# Binding the strand edge of a putative oxidoreductase

This site poses two chemical problems at once. It offers a β-strand whose backbone can take hydrogen bonds, and on either side lie helices rich in nonpolar side chains. A binder has to pair with the one while covering the others. The target is a putative oxidoreductase from Secundilactobacillus collinoides, and the starting design is a 90-residue minibinder.

Target sequence: MPTAPLVEGRRDEWQQMLDINIMGVLNGISAVLPLMAEQKFGHIISTDSVAGHVVYPDSAVYCGTKFAVRAIMEGLRQEQRKNNIKSTIISPGAVLTELYKTISDSKIAEEVHQAQVERGLRSEDIAMAVVFAIDTPDRMSVSEMIVRPTTQSI

Starting binder sequence: MRVAVVILSDFDLARVLLEEFRRHFRRGEVLIFVFDDDGNLVAIALADIYDDDGEPRLEITNVVLNPDEDELEEALERFREFSERVRRRR

Modelled complex:
Amino acid sequence: MPTAPLVEGRRDEWQQMLDINIMGVLNGISAVLPLMAEQKFGHIISTDSVAGHVVYPDSAVYCGTKFAVRAIMEGLRQEQRKNNIKSTIISPGAVLTELYKTISDSKIAEEVHQAQVERGLRSEDIAMAVVFAIDTPDRMSVSEMIVRPTTQSI
Amino acid sequence: MRVAVVILSDFDLARVLLEEFRRHFRRGEVLIFVFDDDGNLVAIALADIYDDDGEPRLEITNVVLNPDEDELEEALERFREFSERVRRRR
Repeated sequence: MPTAPLVEGRRDEWQQMLDINIMGVLNGISAVLPLMAEQKFGHIISTDSVAGHVVYPDSAVYCGTKFAVRAIMEGLRQEQRKNNIKSTIISPGAVLTELYKTISDSKIAEEVHQAQVERGLRSEDIAMAVVFAIDTPDRMSVSEMIVRPTTQSI
Repeated sequence: MRVAVVILSDFDLARVLLEEFRRHFRRGEVLIFVFDDDGNLVAIALADIYDDDGEPRLEITNVVLNPDEDELEEALERFREFSERVRRRR
């Protein structure tokens, strides 16, 4: 995820984020939705982010793409309600990842790793949220779950 | 019994989700799409959980890396066949 103030005018990075984050979700939807609509049954779950609910400094475009995913998924919910299709967004905060292994400066990589260990959710935590949303009665749809580390400020 | 499609951009989450699904459900099917940071579909995983003589089993029935159009279509057909069987039993 590239970060920069808007005044720097990084238009290529802006376009890439739009293509990746918004079109990625739309491509997933387009692959399965006709099938689910025909069969009148299904559940589409997509990950988003707390960045779809709050805006961080130097991340305006990234956050904008995550807000857009929320809007798209709400449109999906409204359109498909008569076809017995559930839709769910999982919006995590900070997550422990292997990102630190891609950082060439070993001191910076360890600092990133330590911050993730101290404050990040685990993949297991996110998976539990996804399973909870799936394991609901047919009459009940979880539309969104926002899941943050307990100590995360925003 | 559940039938779900999960759209992710994280291989590690995809792996962990399959294990959590196996632990939580005795019967079900999940189709996972994994997209890379460029928005390309880089993996499809179809997994079934079924009761095998009293023991839940996880079967990953289709894992395709960097699928082409024919491979995507095949995965969707297998998913549809399972979903139809689930719907008929309801």

Every structure and every effect on binding described here is a computational prediction, not a measurement. Each design modifies the current lead, meaning the best design so far, and is compared with it. Residues belong to the binder unless identified as the target's.

At the start, the binder's first strand pairs with target H43, I45 and T47. Helix 1 lies along the target helix beginning near S123, while strand 2 and helix 2 cover the one carrying A31 and L35.

## The two helices and strand 2

The first design is E71→V, at a helix 2 position with no steady target contact. On the target, this is a probable wash, and the starting design remains the lead. Valine makes no steady contact either. I7 picks up target I29 elsewhere, to no apparent benefit.

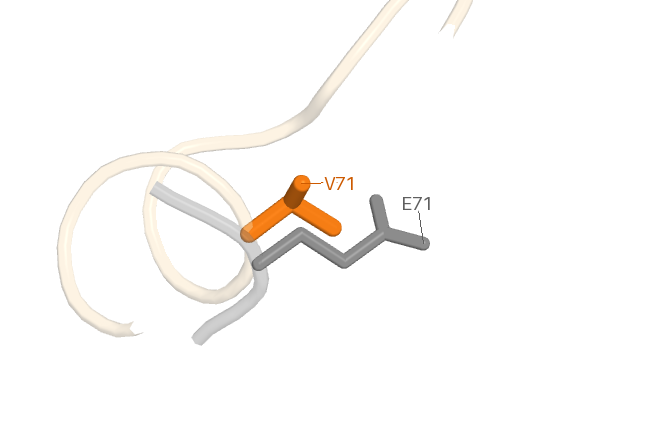
E71→V has no target residue near enough to draw; in all close-ups the old side chain is gray, the new one orange and target residues blue. In every panel, a dashed line is a polar contact in that particular model; the text follows the consensus of the predictions, so the two can differ.

Next comes L13→M/V16→I/V86→R. In helix 1, L13 rests on target S123 and I126, and V16 on target S123 and E124; V86 in helix 2 only grazes target F41. Predicted binding goes down. The binder can no longer be placed with confidence, so there are no new contacts to interpret. Reshaped side chains may crowd the meeting of the two helices, but none of the mutations can be blamed individually.

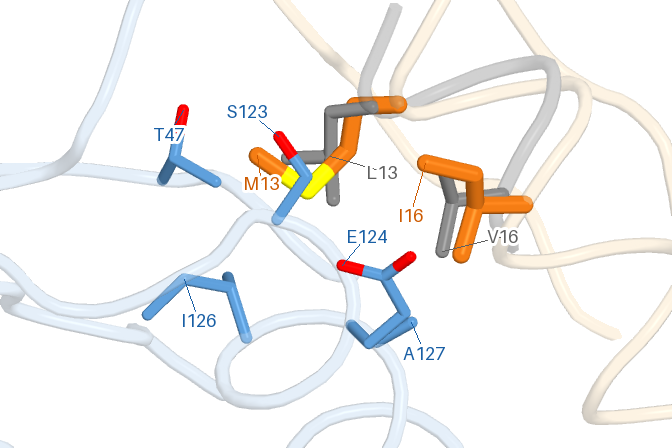
L13→M and V16→I, with target T47, S123, E124, I126 and A127.

E29→V alters a strand 2 residue that has no steady contact with the target. It makes for a far better predicted binder and becomes the current lead. V29 also lacks steady contact. Elsewhere, V6 gains target V130 and the M1 backbone bonds to target D138, while R2, E20 and H24 each lose an interaction. These shifts do not readily explain so large a gain. Valine favors β-strands, so it may help by steadying the binder's own fold.

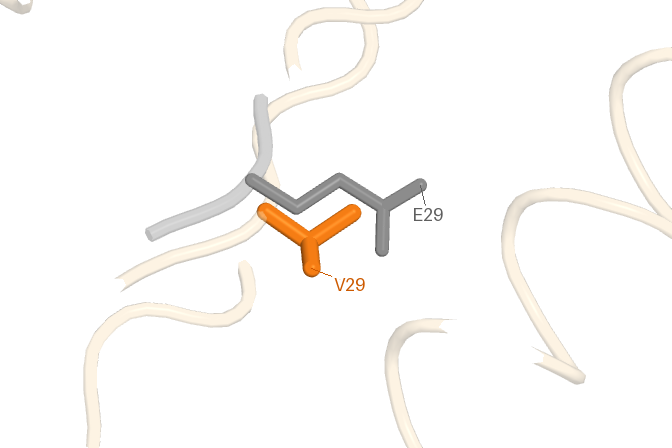
E29→V, with no target residue close enough to be shown.

In F35→T/R80→F/R87→N, the original F35 lies against target G24, N27 and G28, R80 leans on target L35, and R87 hydrogen-bonds to the backbone of target Q39. The result is a probable wash, and the lead is kept. T35 loses the ring's contacts, whereas F80 spreads over target V32, L35, M36 and Q39, and N87 meets target F41. Packing gained in one place may offset packing lost in another.

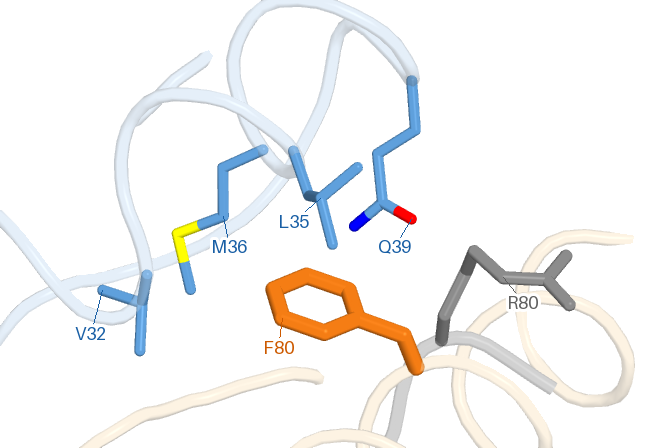
R80→F, with target V32, L35, M36 and Q39.

## The paired strand and the loop after strand 2

V3→T/A4→N/G39→W changes two strand 1 residues and a loop glycine. V3 touches target F41 and pairs with the backbone of target H43, A4 sits against target H43 and I134, and G39 brushes target D19, I20 and N27. Predicted binding goes down sharply. T3 keeps valine's contacts, N4 retains only target I134, and W39 reaches target D19 and M23. Polar groups may be costly to bury along this strand, though the bulky tryptophan could also be responsible.

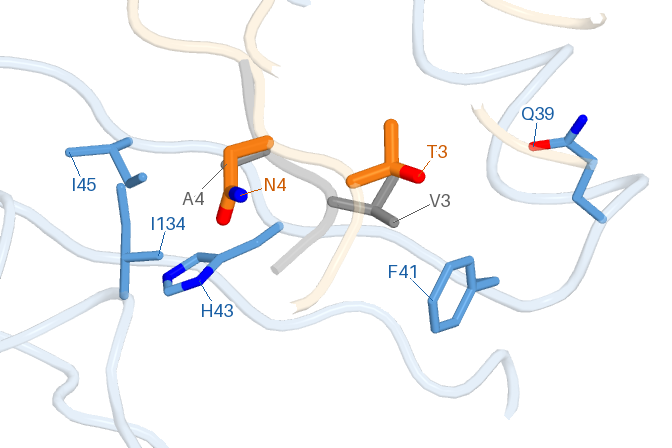
V3→T and A4→N, with target Q39, F41, H43, I45 and I134.

The next design is I7→D/G39→I/L76→M. I7 nestles against target G28 and S46 and pairs with the backbone of target I45 and T47. G39 lightly touches the target, and L76 rests on target A31. Together the mutations make for a far worse predicted binder. D7 hydrogen-bonds to target S46 but gives up isoleucine's packing; I39 meets target D19 and I20, and M76 adds target V32. Burying a carboxylate is a plausible cost, although it is not tested alone.

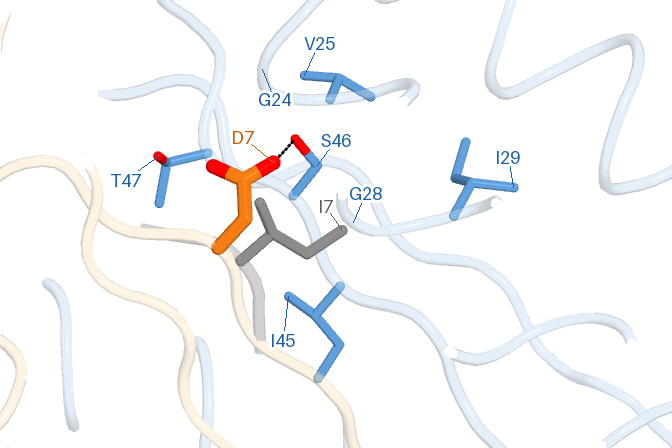
I7→D, with target G24, V25, G28, I29, I45, S46 and T47.

## Helix 1, the chain ends and the loops

V16→A/N40→R/F79→Y starts from a valine against target S123 and E124, a loop asparagine with no steady contact, and a phenylalanine on target L35 and M36. This is a probable improvement, and a large one, so it becomes the current lead. A16 keeps both of valine's partners, R40 has no steady contact, and Y79 keeps only target L35. M1 now lies against target G42 and K86 and pairs with the backbone of target T136. A smaller residue at 16 may let helix 1 settle better, which would fit the earlier loss with isoleucine there, but the credit belongs to the three mutations jointly.

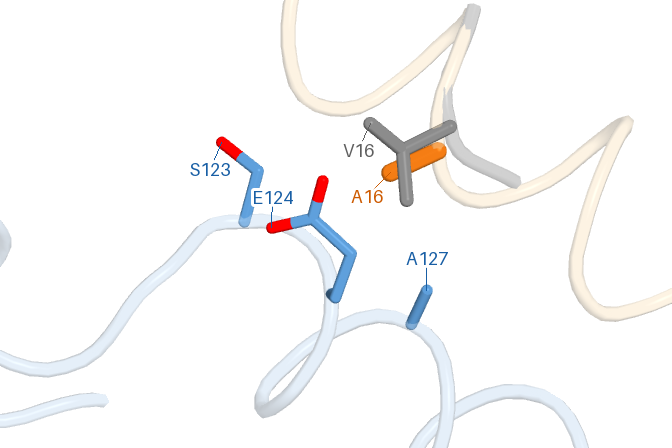
V16→A, with target S123, E124 and A127.

In R2→H/I60→V/R87→H, R2 barely reaches target I134, I60 in strand 4 has no steady contact, and R87 now lies on target F41 and forms a salt bridge with target D138. Predicted binding stays put, as does the lead. H2 hydrogen-bonds to target D135, V60 stays clear of the target, and H87 keeps F41 without the salt bridge. These peripheral polar contacts may be interchangeable, or simply worth little.

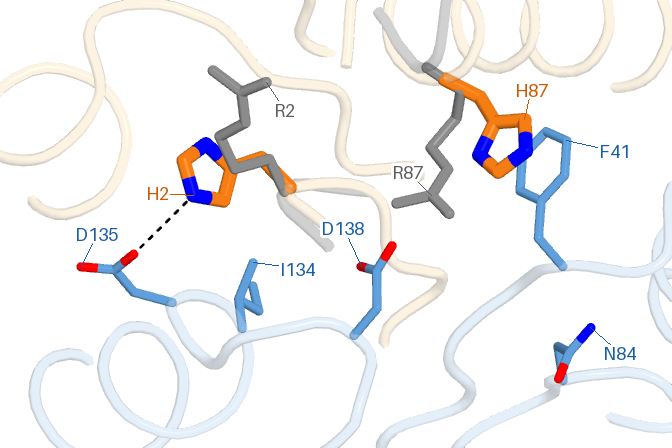
R87→H and R2→H, with target F41, N84, I134, D135 and D138.

S9→H replaces a serine just past strand 1 that has no steady target contact. It makes for an essentially unchanged binder in the prediction and is not kept. Histidine only skims target I20 and T47, probably burying too little surface to matter.

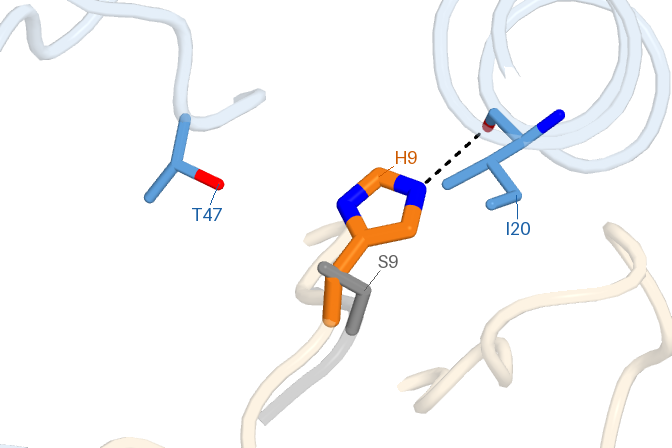
S9→H, with target I20 and T47.

G39→A adds a methyl group to the glycine that brushes target D19, I20 and N27. This is a probable wash, so glycine stays. Alanine makes the same light contacts and also grazes target G24. There seems to be room for a methyl, but no reward for it.

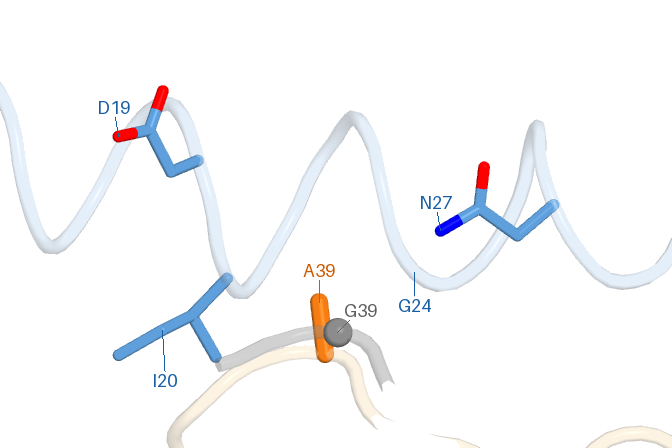
G39→A, with target D19, I20, G24 and N27.

E20→D shortens a helix 1 side chain that stretches across target A127, M128 and V131. Predicted binding goes down. Aspartate reaches only V131, and several contacts near the binder's ends are lost, including R87's salt bridge. Since the charge is unchanged, length is the likely issue: glutamate's extra methylene can cover nonpolar surface while holding the carboxylate farther out. Aspartate is also less comfortable in a helix.

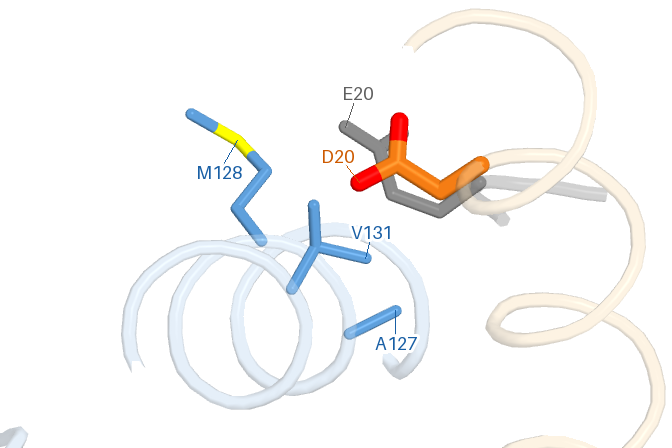
E20→D, with target A127, M128 and V131.

M1→S/R2→H/S9→H revisits the N-terminal region. M1 touches target G42, K86 and T136, R2 grazes target I134, and S9 has no steady partner. The combination makes for a binder predicted to be about the same, and the lead stands. S1 gives up methionine's contacts for a backbone bond to target D138, H2 bonds to target D135, and H9 skims target T47. Methionine's packing therefore looks replaceable.

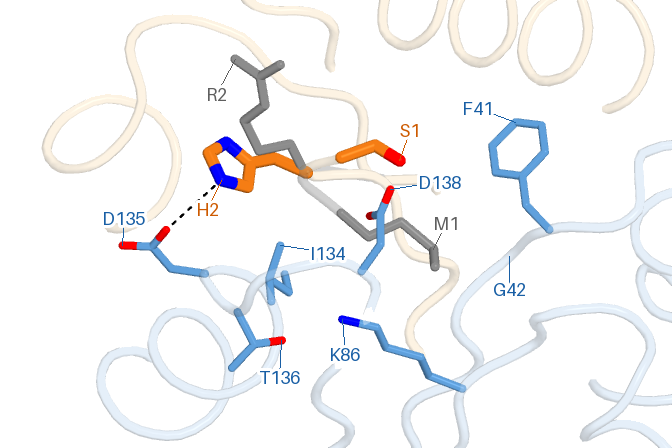
M1→S and R2→H, with target F41, G42, K86, I134, D135, T136 and D138.

R87→H now appears alone, replacing the arginine that touches target F41 and pairs with target D138. It is a probable wash and is not carried forward. Histidine still lies on F41. The salt bridge seems to add little, as is common for ion pairs exposed to water.

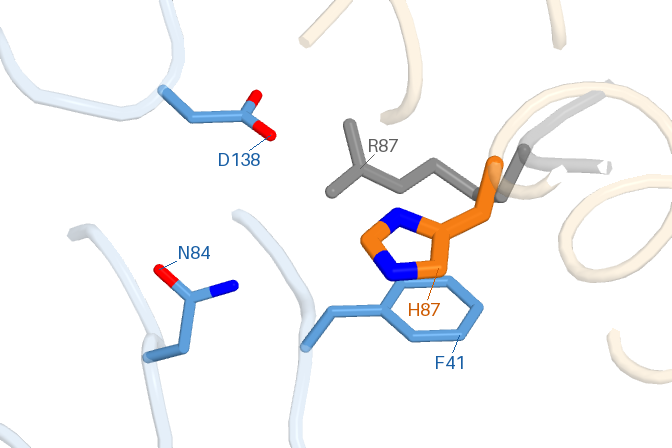
R87→H, with target F41, N84 and D138.

## The central contacts and their rim

In E20→Q/G39→L/E84→D, the original E20 spans target A127, M128 and V131, G39 barely meets the target, and E84 rests on target F41. Predicted binding goes down. Q20 keeps only A127, L39 presses on target D19 and I20, and D84 trades F41 for a hydrogen bond to target Q39. Reduced coverage at 20 echoes the aspartate result, but this is also another losing design with a large residue at 39, so the cause is unresolved.

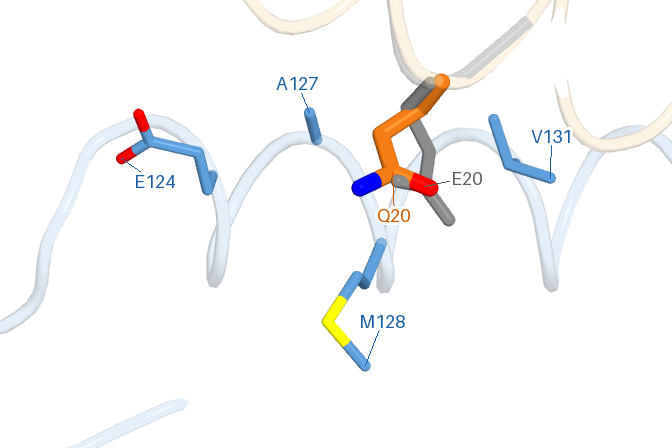
E20→Q, with target E124, A127, M128 and V131.

I7→Q changes only the strand 1 isoleucine, which packs against target G28 and S46 and pairs with the backbone of target I45. It makes for a worse predicted binder. Glutamine keeps those contacts and adds hydrogen bonds to target S46 and the backbone of target T47, while F35 loses target N27 and G28. Read alongside the aspartate design, this suggests that position 7 needs a nonpolar side chain: new hydrogen bonds may not repay the cost of taking a polar group out of water.

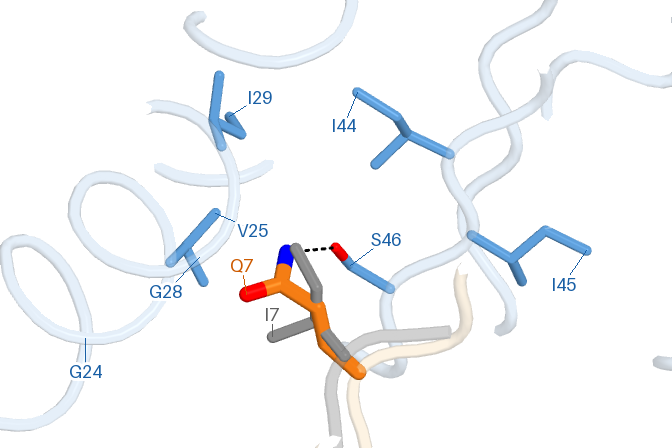
I7→Q, with target G24, V25, G28, I29, I44, I45 and S46.

L13→P/E20→K/L76→R replaces a leucine on target I126 and A127, the glutamate on target A127, M128 and V131, and a leucine lightly touching target A31, V32 and L35. This is a probable impairment, and a severe one. P13 only grazes target S123, K20 shifts from V131 toward target E124, and R76 bonds to the backbone of target A31. Proline may distort helix 1 besides removing leucine's packing, and either new positive charge could add to the damage.

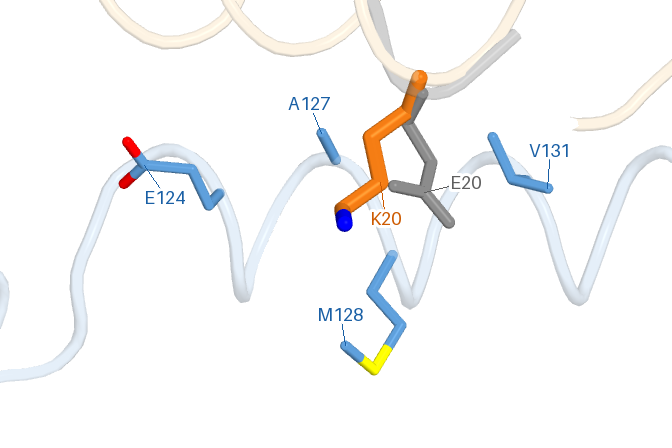
E20→K, with target E124, A127, M128 and V131.

D37→A trims a loop aspartate that lightly touches target Q16 and I20. Predicted binding stays put, and the lead is retained. Alanine still grazes I20, so the carboxylate appears to contribute little.

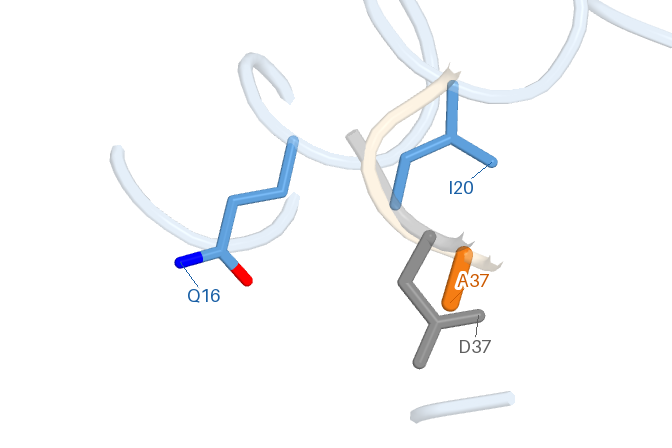
D37→A, with target Q16 and I20.

## The interface as a whole

The best design carries V16→A/E29→V/N40→R/F79→Y. It is predicted to bind far better than the starting design, and its interface is modelled with confidence.

Final binder sequence: MRVAVVILSDFDLARALLEEFRRHFRRGVVLIFVFDDDGRLVAIALADIYDDDGEPRLEITNVVLNPDEDELEEALERYREFSERVRRRR

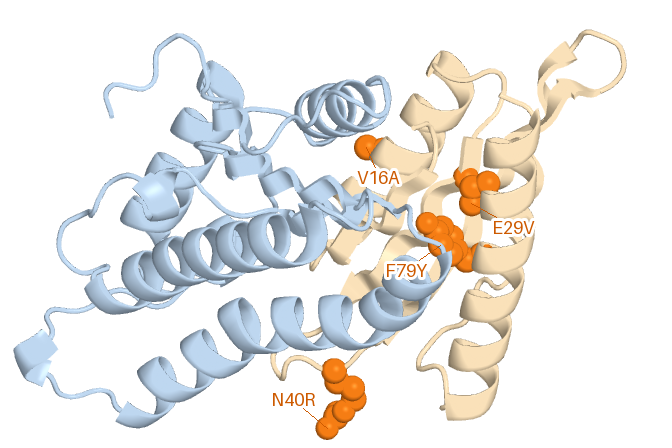
The final complex, with the target pale blue, the binder pale orange and side chains that differ from the start as orange spheres.

The predictions favor a binder that pairs its backbone with target H43 and I45 using a nonpolar strand, here V3 through I7, with isoleucine against target G28 and S46. On one side, helix 1 supplies L13 and L17 for target I126, A127 and V130, and a full-length glutamate at 20 for target A127, M128 and V131. H24 and F25 cover target V131 to D135. On the other side, the rings of F33, F35 and Y79 cover the target helix from N27 to L35, although F35 can go when other mutations accompany it. Valine at 29 is favored without any steady target contact, while A16, R40 and Y79 are supported only as a set.

The predictions argue against polar side chains at 7 and against shortening E20. Less certainly, since these appear only in combinations, they disfavor polar residues at 3 and 4, proline at 13, and bulk at 16 or 39. Positions 1, 2, 9, 37 and 87 tolerate the substitutions tried, and rearranging polar contacts at this rim brings no predicted gain.